Biochemist: How does the starting design, a 79-residue minibinder, sit on its target, an SRPBCC family protein from an Acidimicrobiia bacterium?

The target sequence is: MRHIGTALDIDAPADRVWGLLAEFHHWTDWGVSIRRVESEALQVAPGATGRVQTVAGPWLPFRICDVVPGQFWIWDVAGIGATGHHVTPLAGGRCRVEFTAPWIAAPYLAVLRLSLRRLKRLAEAR

The starting binder is: MLSEEEKKKLLSMAYDLADAMIAIYEADGDDDEDEFYLYDDDEVYDIYDIKDKILDALENDEDGELFLEFFRKLFVFFF

Here is the predicted structure of the unmutated complex.
Amino acid sequence: MRHIGTALDIDAPADRVWGLLAEFHHWTDWGVSIRRVESEALQVAPGATGRVQTVAGPWLPFRICDVVPGQFWIWDVAGIGATGHHVTPLAGGRCRVEFTAPWIAAPYLAVLRLSLRRLKRLAEAR
Amino acid sequence: MLSEEEKKKLLSMAYDLADAMIAIYEADGDDDEDEFYLYDDDEVYDIYDIKDKILDALENDEDGELFLEFFRKLFVFFF
């Protein structure tokens, strides 16, 4: 299935942004749709599982699928292929972050864009 | 199998949801770049182009399989 994405350049090092993106306890700081996260793992790793509580209230199970440390991770939520999260270093100690979704879920891009803006603000705060 | 009335209702809901998401995007619009990509394509589409592509695909979905995928994705993604 084709995927679409939205991207921002962030004025922070890629490894700092990766930490915010990959460590589960940071998810509630930037993920606008996530109220709580629970996992026995501390961060994304292939096959890591957990559950997220949505802002609507329900808990959904998740599984981390592919991870390339410092570059991207993707996940399944409730057994359904969900979003992708990519970090690319840029010159000058900056980076580009892209959030992706299957194209048929394009309306969710607005939520992803809001989350990406939060991540940018979080990463650029000193 | 969905009746024609049920398909029209689901199409209307899909339009309303797409419009609501675009309105949220526009309300949060700022000085950042707003680019959207089709993954297997080097073209850059704005959110309105993507909305039109989805609605066209859903209108041409004669057996309802794309509608079902659309519904499942949105349900899981929005919780």

Structural biologist: Binder helix 1 lies against the target helix bearing Ala110, Arg113 and Arg117. An acidic binder loop meets those arginines, then pairs its backbone with the target strand at His3 and Gly5. Helices 2 and 3 cover a hydrophobic patch around the target's Ile80, Trp103, Ile104 and Pro107. Every structure and change in binding here is computed rather than measured.

Biochemist: Taking that as the baseline, does L74Y with F79L tend to improve or spoil binding?

Structural biologist: It is predicted to spoil it badly. In the baseline, Leu74 rests on the target's Pro107, and Phe79 on its Thr54 and Leu60. The mutant cannot be placed reliably on the target, so there are no new contacts to explain the loss.

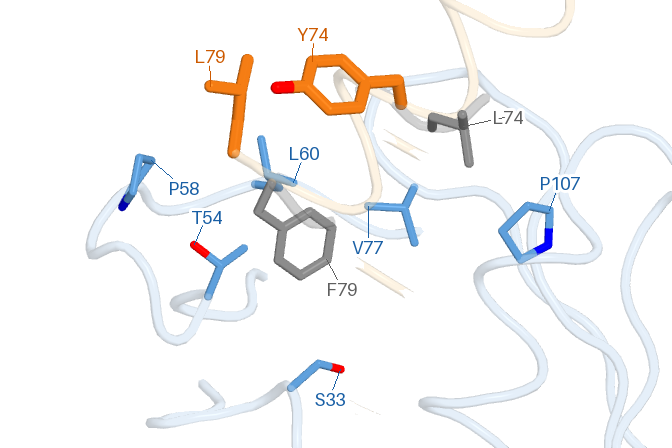
F79L and L74Y near target Thr54, Leu60 and Pro107, with old side chains gray, new ones orange and target residues blue. Throughout, dashed lines are the polar contacts of just the one model drawn; the text goes by what most predictions agree on, which may be fewer bonds.

Biochemist: What would you anticipate from D34S with F77Y?

Structural biologist: Essentially no change in predicted binding. Binder position 34 trades a salt bridge to target Arg113 for a hydrogen bond and packing. Tyr77 keeps phenylalanine's contacts with target Ala82, Pro102, Ala105 and Tyr108, adding a hydrogen bond to the Gly81 backbone. The baseline stays.

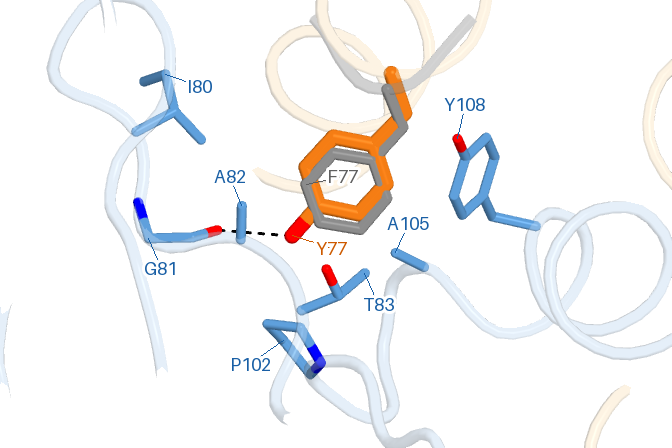
F77Y among target Gly81, Ala82, Pro102, Ala105 and Tyr108.

Biochemist: Is the mutant with L38F, Y39L and K73Y an upgrade?

Structural biologist: Yes, a predicted upgrade, and it becomes the baseline. Where Leu38 touches only target Ile4, Phe38 also reaches Arg2 and Trp103. Leu39 preserves the backbone pairing with target His3 and adds Ile4 and Thr100. Tyr73 keeps lysine's contacts, including the hydrogen bond to target Gly81, and gains Ala105. Fuller hydrophobic packing probably helps, though no single mutation can take the credit.

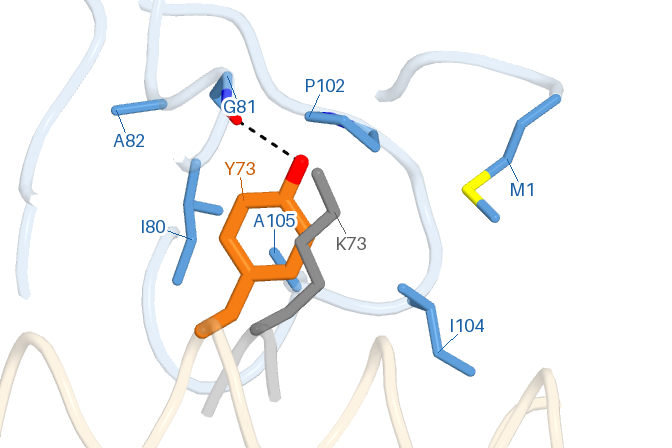
K73Y beside target Ile80, Gly81, Pro102, Ile104 and Ala105.

Biochemist: Does the D30Q mutant bind less or more avidly than the baseline?

Structural biologist: Far more avidly in the prediction, so it is carried forward. Asp30 forms salt bridges with target Arg117 and Arg121, whereas Gln30 only grazes Arg117. The binder's Asp28 gains a backbone hydrogen bond to that arginine, but the contacts don't readily explain so large a gain. Removing one charge might ease repulsion within this very acidic loop.

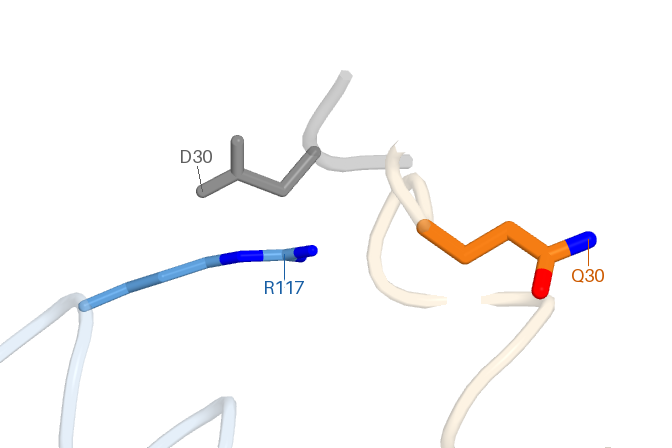
D30Q beside target Arg117, with the old binder laid onto the new pose.

Biochemist: Does L17W tend to improve binding or spoil it?

Structural biologist: It is expected to spoil it severely. Leu17, in binder helix 1, has no lasting target contact. Tryptophan reaches target Pro107, but the binder's Met21 and Ile24 lose target Tyr108 and Val111, respectively. The bulky ring may disturb how the helix sits.

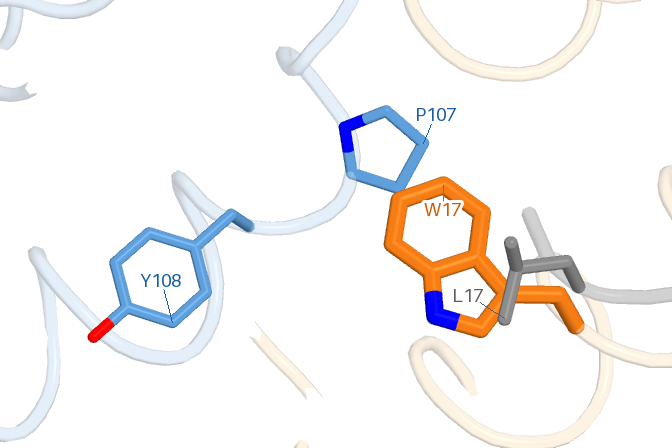
L17W near target Pro107 and Tyr108.

Biochemist: What outcome would you anticipate for I22V, I54L and F70L together?

Structural biologist: A decline in computed binding. Binder position 22 has no steady target contact either way. In helix 2, Leu54 keeps target Trp103 and Pro107 but loses Ile104. In helix 3, Leu70 retains target Ile104 and adds Pro107. These conservative changes may fit the patch less closely, but their effects can't be separated.

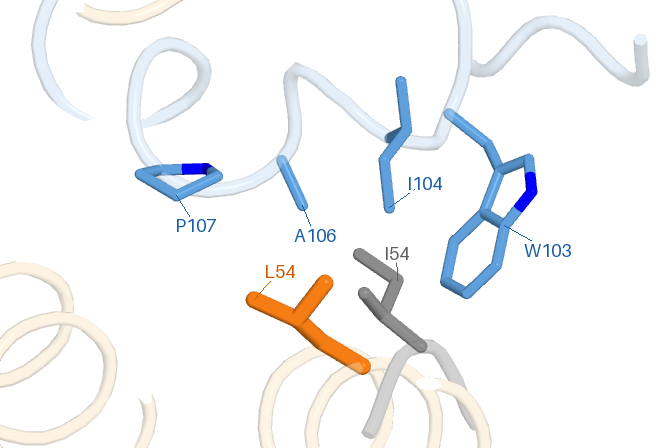
I54L against target Trp103, Ile104, Ala106 and Pro107.

Biochemist: Is D41Y an upgrade?

Structural biologist: No, a predicted downgrade. Asp41, in the binder loop, forms a salt bridge with target Arg2, which tyrosine hardly reaches. Losing that charge pair without gaining a good seat for the ring is the likely cost.

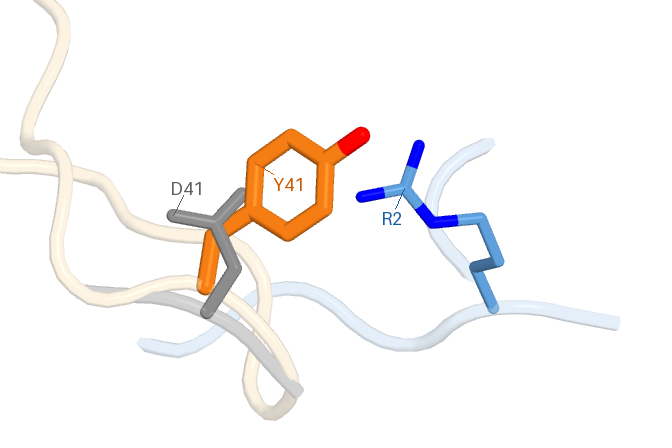
D41Y beside target Arg2.

Biochemist: With I50M and F71R, does the design bind less or more avidly?

Structural biologist: More avidly, as modelled, and both mutations join the baseline. In helix 2, Ile50 touches target Ile4 and Ala106, while Met50 touches Ile4 and Leu109. Flexible methionine may fit better between the target's strand and helix. Binder position 71 makes no steady target contact before or after, though it could contribute indirectly.

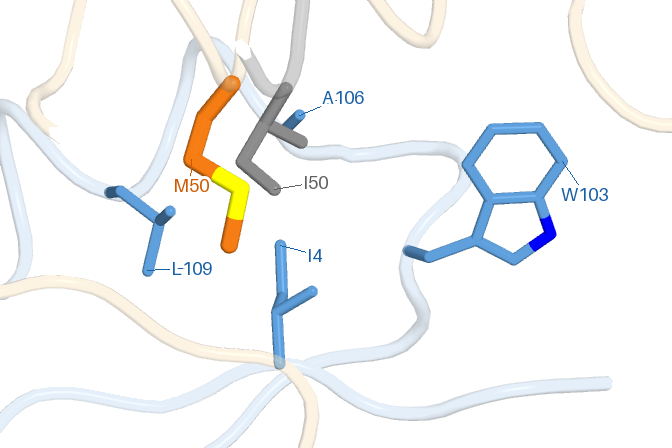
I50M among target Ile4, Trp103, Ala106 and Leu109.

Biochemist: Do D34E and E69D together improve or spoil binding?

Structural biologist: They are predicted to spoil it. Asp34 now bridges both target Arg113 and Arg117, while Glu34 holds neither steadily. In helix 3, Asp69 settles against target Met1, which Glu69 only brushes. Both mutations preserve charge, so side-chain length seems to matter.

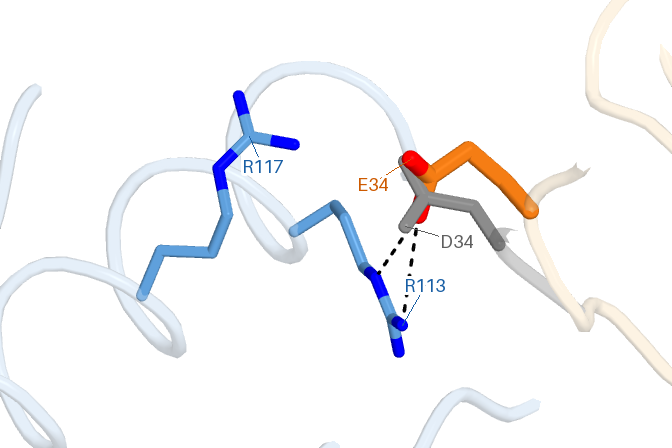
D34E near target Arg113 and Arg117.

Biochemist: What would you expect from I47V with F77H?

Structural biologist: A steep decline in predicted binding. Ile47, in helix 2, sits against target Leu109 and Ala110, which the shorter valine scarcely reaches. His77 gives up phenylalanine's packing with target Ala82, Pro102 and Ala105 and only skims Tyr108. Smaller or more polar side chains probably leave these hydrophobic sites underfilled.

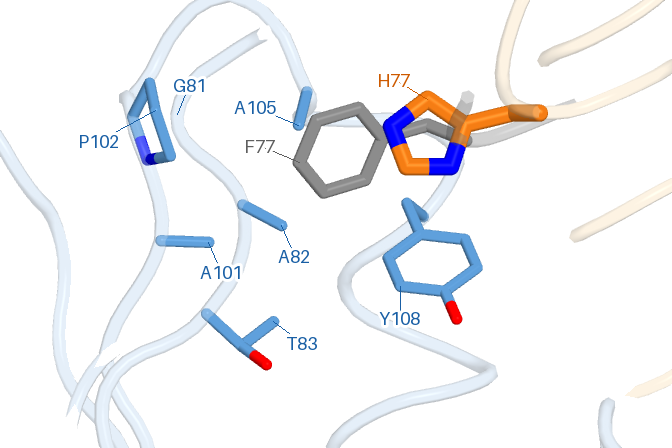
F77H near target Ala82, Pro102, Ala105 and Tyr108.

Biochemist: Is Y37H with I47N an upgrade?

Structural biologist: No, a large computed downgrade. Like tyrosine, His37 pairs with the target's Gly5 backbone and hydrogen-bonds to its Glu98, but it loses packing against Thr6 and Glu98. Polar Asn47 has little contact with target Leu109 and Ala110. Both mutants that weaken this contact fare badly, although each carries a second mutation.

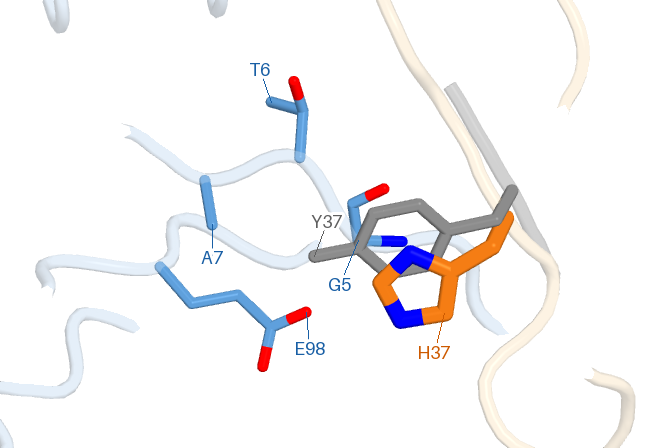
Y37H beside target Gly5, Thr6, Ala7 and Glu98.

Biochemist: Does the I54F mutant bind less or more avidly?

Structural biologist: About equally avidly, by prediction. Phenylalanine meets the same target residues as isoleucine: Trp103, Ile104, Ala106 and Pro107. The site appears to accommodate a ring without rewarding it, so the baseline keeps Ile54.

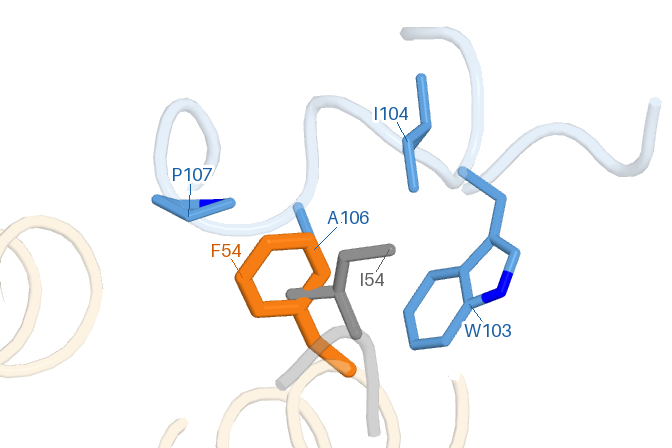
I54F against target Trp103, Ile104, Ala106 and Pro107.

Biochemist: Does D34E on its own improve or spoil binding?

Structural biologist: It spoils the predicted binding. Here Glu34 keeps the salt bridge to target Arg113 but loses Arg117, as does the backbone of binder Gly29. The shorter aspartate seems better placed to engage both arginines. Serine is tolerated alongside F77Y, but in the starting design, where Asp34 bridges only target Arg113.

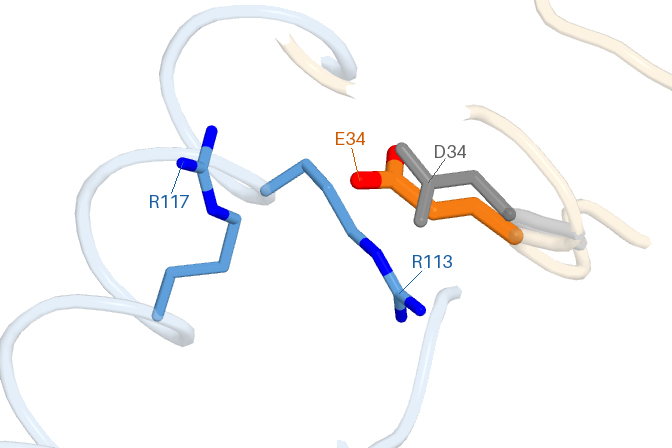
D34E beside target Arg113 and Arg117.

Biochemist: What do you anticipate from F36V, E69F and V76A?

Structural biologist: A large decline in modelled binding. Val36 keeps target Leu109 but loses phenylalanine's contacts with Thr6 and Arg113. Ala76 loses valine's packing on target Val77 and Ile80. Phe69 gains packing against target Met1, Ile80, Pro102 and Ile104, yet that apparently cannot offset trimming the other two side chains.

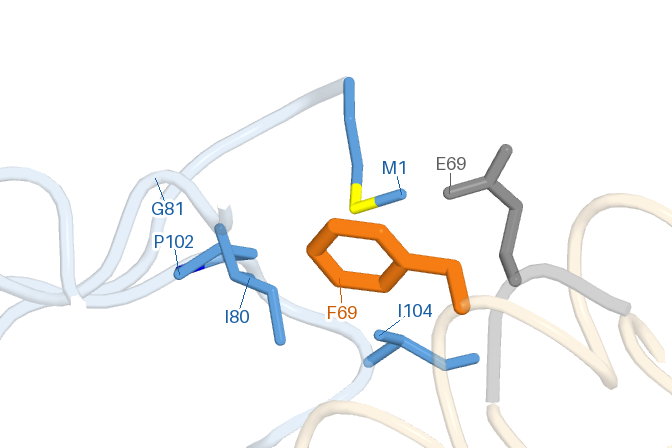
E69F among target Met1, Ile80, Pro102 and Ile104.

Biochemist: Would F38L with D40T be an upgrade?

Structural biologist: No, a major downgrade is predicted. Leu38 keeps only target Ile4, dropping Arg2 and Trp103, and Thr40 cannot form aspartate's salt bridge to target Arg2. Both mutations take contacts from the same arginine, which probably loosens this end of the binder loop.

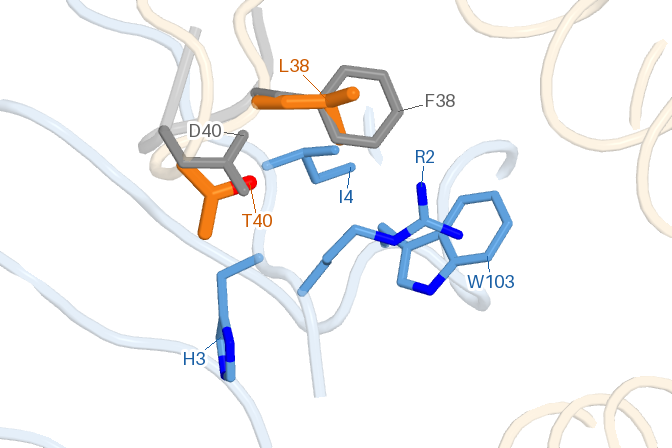
F38L and D40T near target Arg2, His3, Ile4 and Trp103.

Biochemist: Does D34N with I54Y bind less or more avidly than the baseline?

Structural biologist: Less avidly, as computed. Neutral Asn34 loses the salt bridges to target Arg113 and Arg117. Tyr54 keeps isoleucine's partners and adds a hydrogen bond to the backbone of target Ile104. Since phenylalanine is tolerated there, the lost charge is the likelier cause, though tyrosine's hydroxyl may carry its own cost.

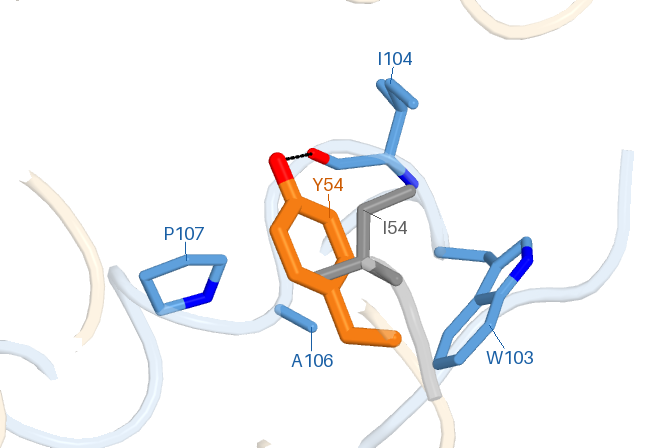
I54Y against target Trp103, Ile104, Ala106 and Pro107.

Biochemist: Do M21P, Y37R and D52Y tend to improve or spoil binding?

Structural biologist: They are expected to spoil it greatly. Binder position 21 moves from target Pro107 to Ala110, Val111 and Leu114, and proline, lacking a backbone amide hydrogen, may distort helix 1. Arg37 keeps the backbone pairing and forms a salt bridge with target Glu98, but loses tyrosine's packing. Binder position 52 has no stable target contact in either form.

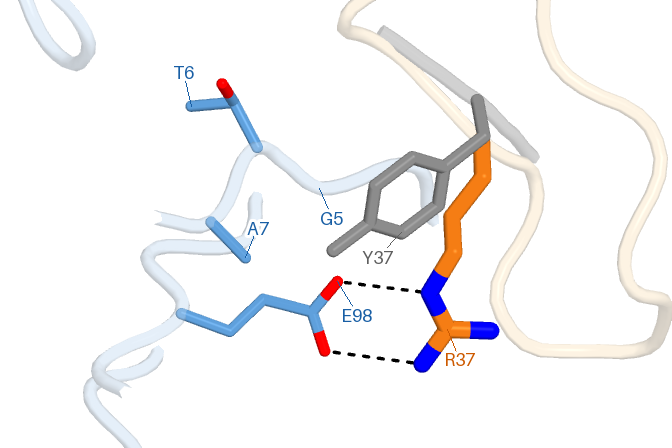
Y37R beside target Gly5, Thr6, Ala7 and Glu98.

Biochemist: What would you anticipate with E35R, A57Y and R72M?

Structural biologist: A sharp decline in predicted binding. Each position keeps its target partner: 35 its backbone hydrogen bond to Thr6, 57 its contact with Trp103, and 72 its contact with Ile80. Elsewhere, binder Ile47 and Ile54 lose target Leu109 and Ile104, respectively, but the mutated residues' own contacts don't explain the result.

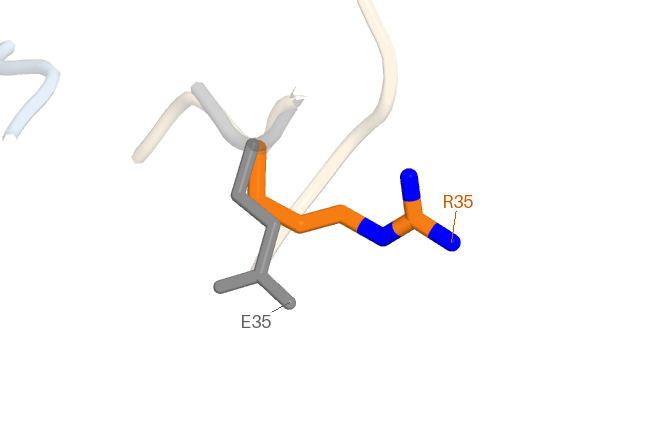
E35R, with no target residue close enough to be drawn.

Biochemist: Is the combination of G29N, F36I and F38H an upgrade?

Structural biologist: No, a severe predicted downgrade, and the binder shifts on the target. Asn29 loses glycine's backbone hydrogen bond to target Arg117. Ile36 makes such a bond instead, leaving target Thr6, Leu109 and Arg113. His38 abandons target Arg2, Ile4 and Trp103 and just brushes Arg117. The two phenylalanines, perhaps helped by glycine's flexibility, seem to hold the loop in place.

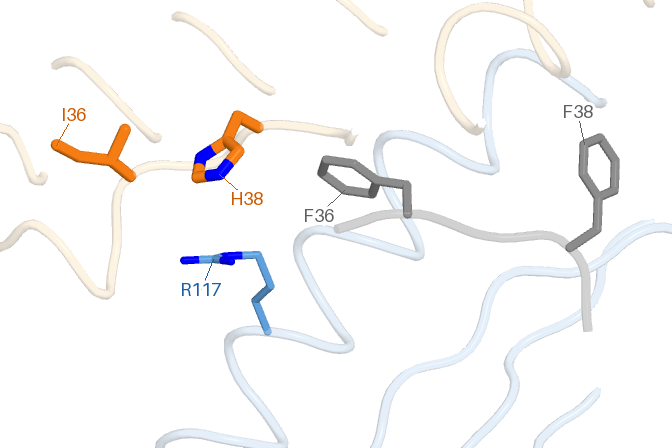
F36I and F38H near target Arg117, with the old binder laid onto the new pose.

Biochemist: Which design comes out best overall?

Structural biologist: The one carrying D30Q, L38F, Y39L, I50M, F71R and K73Y. It is predicted to bind far better than the starting design, and its interface is modelled with confidence.

Its sequence is: MLSEEEKKKLLSMAYDLADAMIAIYEADGQDDEDEFYFLDDDEVYDIYDMKDKILDALENDEDGELFLEFRRYLFVFFF

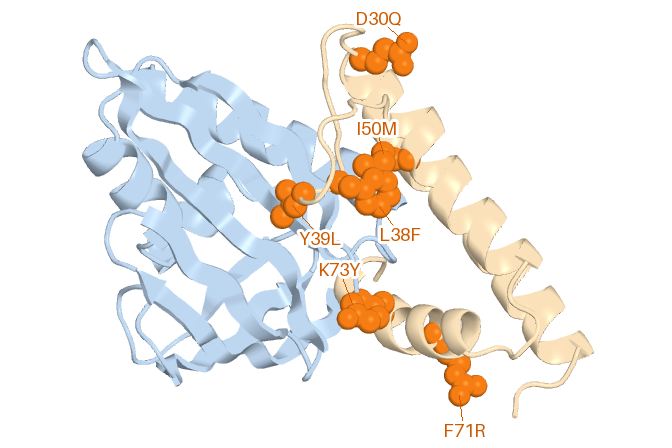
The whole final complex, with the target pale blue, the binder pale orange and side chains that differ from the start as orange spheres.

Biochemist: So what does this target want from a binder?

Structural biologist: The predictions favor a loop that pairs its backbone with the target strand through binder positions 37 and 39, backed by broad side-chain packing. That means aromatic rings at 36, 37 and 38, with leucine suiting 39. They also favor well-placed acids: binder Asp28 and Asp34 toward the target helix's arginines, and Asp40 and Asp41 toward target Arg2. Yet neutral glutamine does far better than aspartate at binder position 30, so a salt bridge is no guarantee of benefit.

Over the hydrophobic patch, they favor the binder's Ile47, Met50, isoleucine or phenylalanine at 54, Tyr73, Val76 and a large aromatic at 77. They argue against shrinking the hydrophobic anchors, lengthening or neutralizing Asp34 once it bridges both arginines, placing tryptophan at 17 or proline at 21, and combining L74Y with F79L. Many of these preferences come from grouped mutations, so the clearest evidence is at binder positions 17, 30, 34, 41 and 54, each of which is changed alone.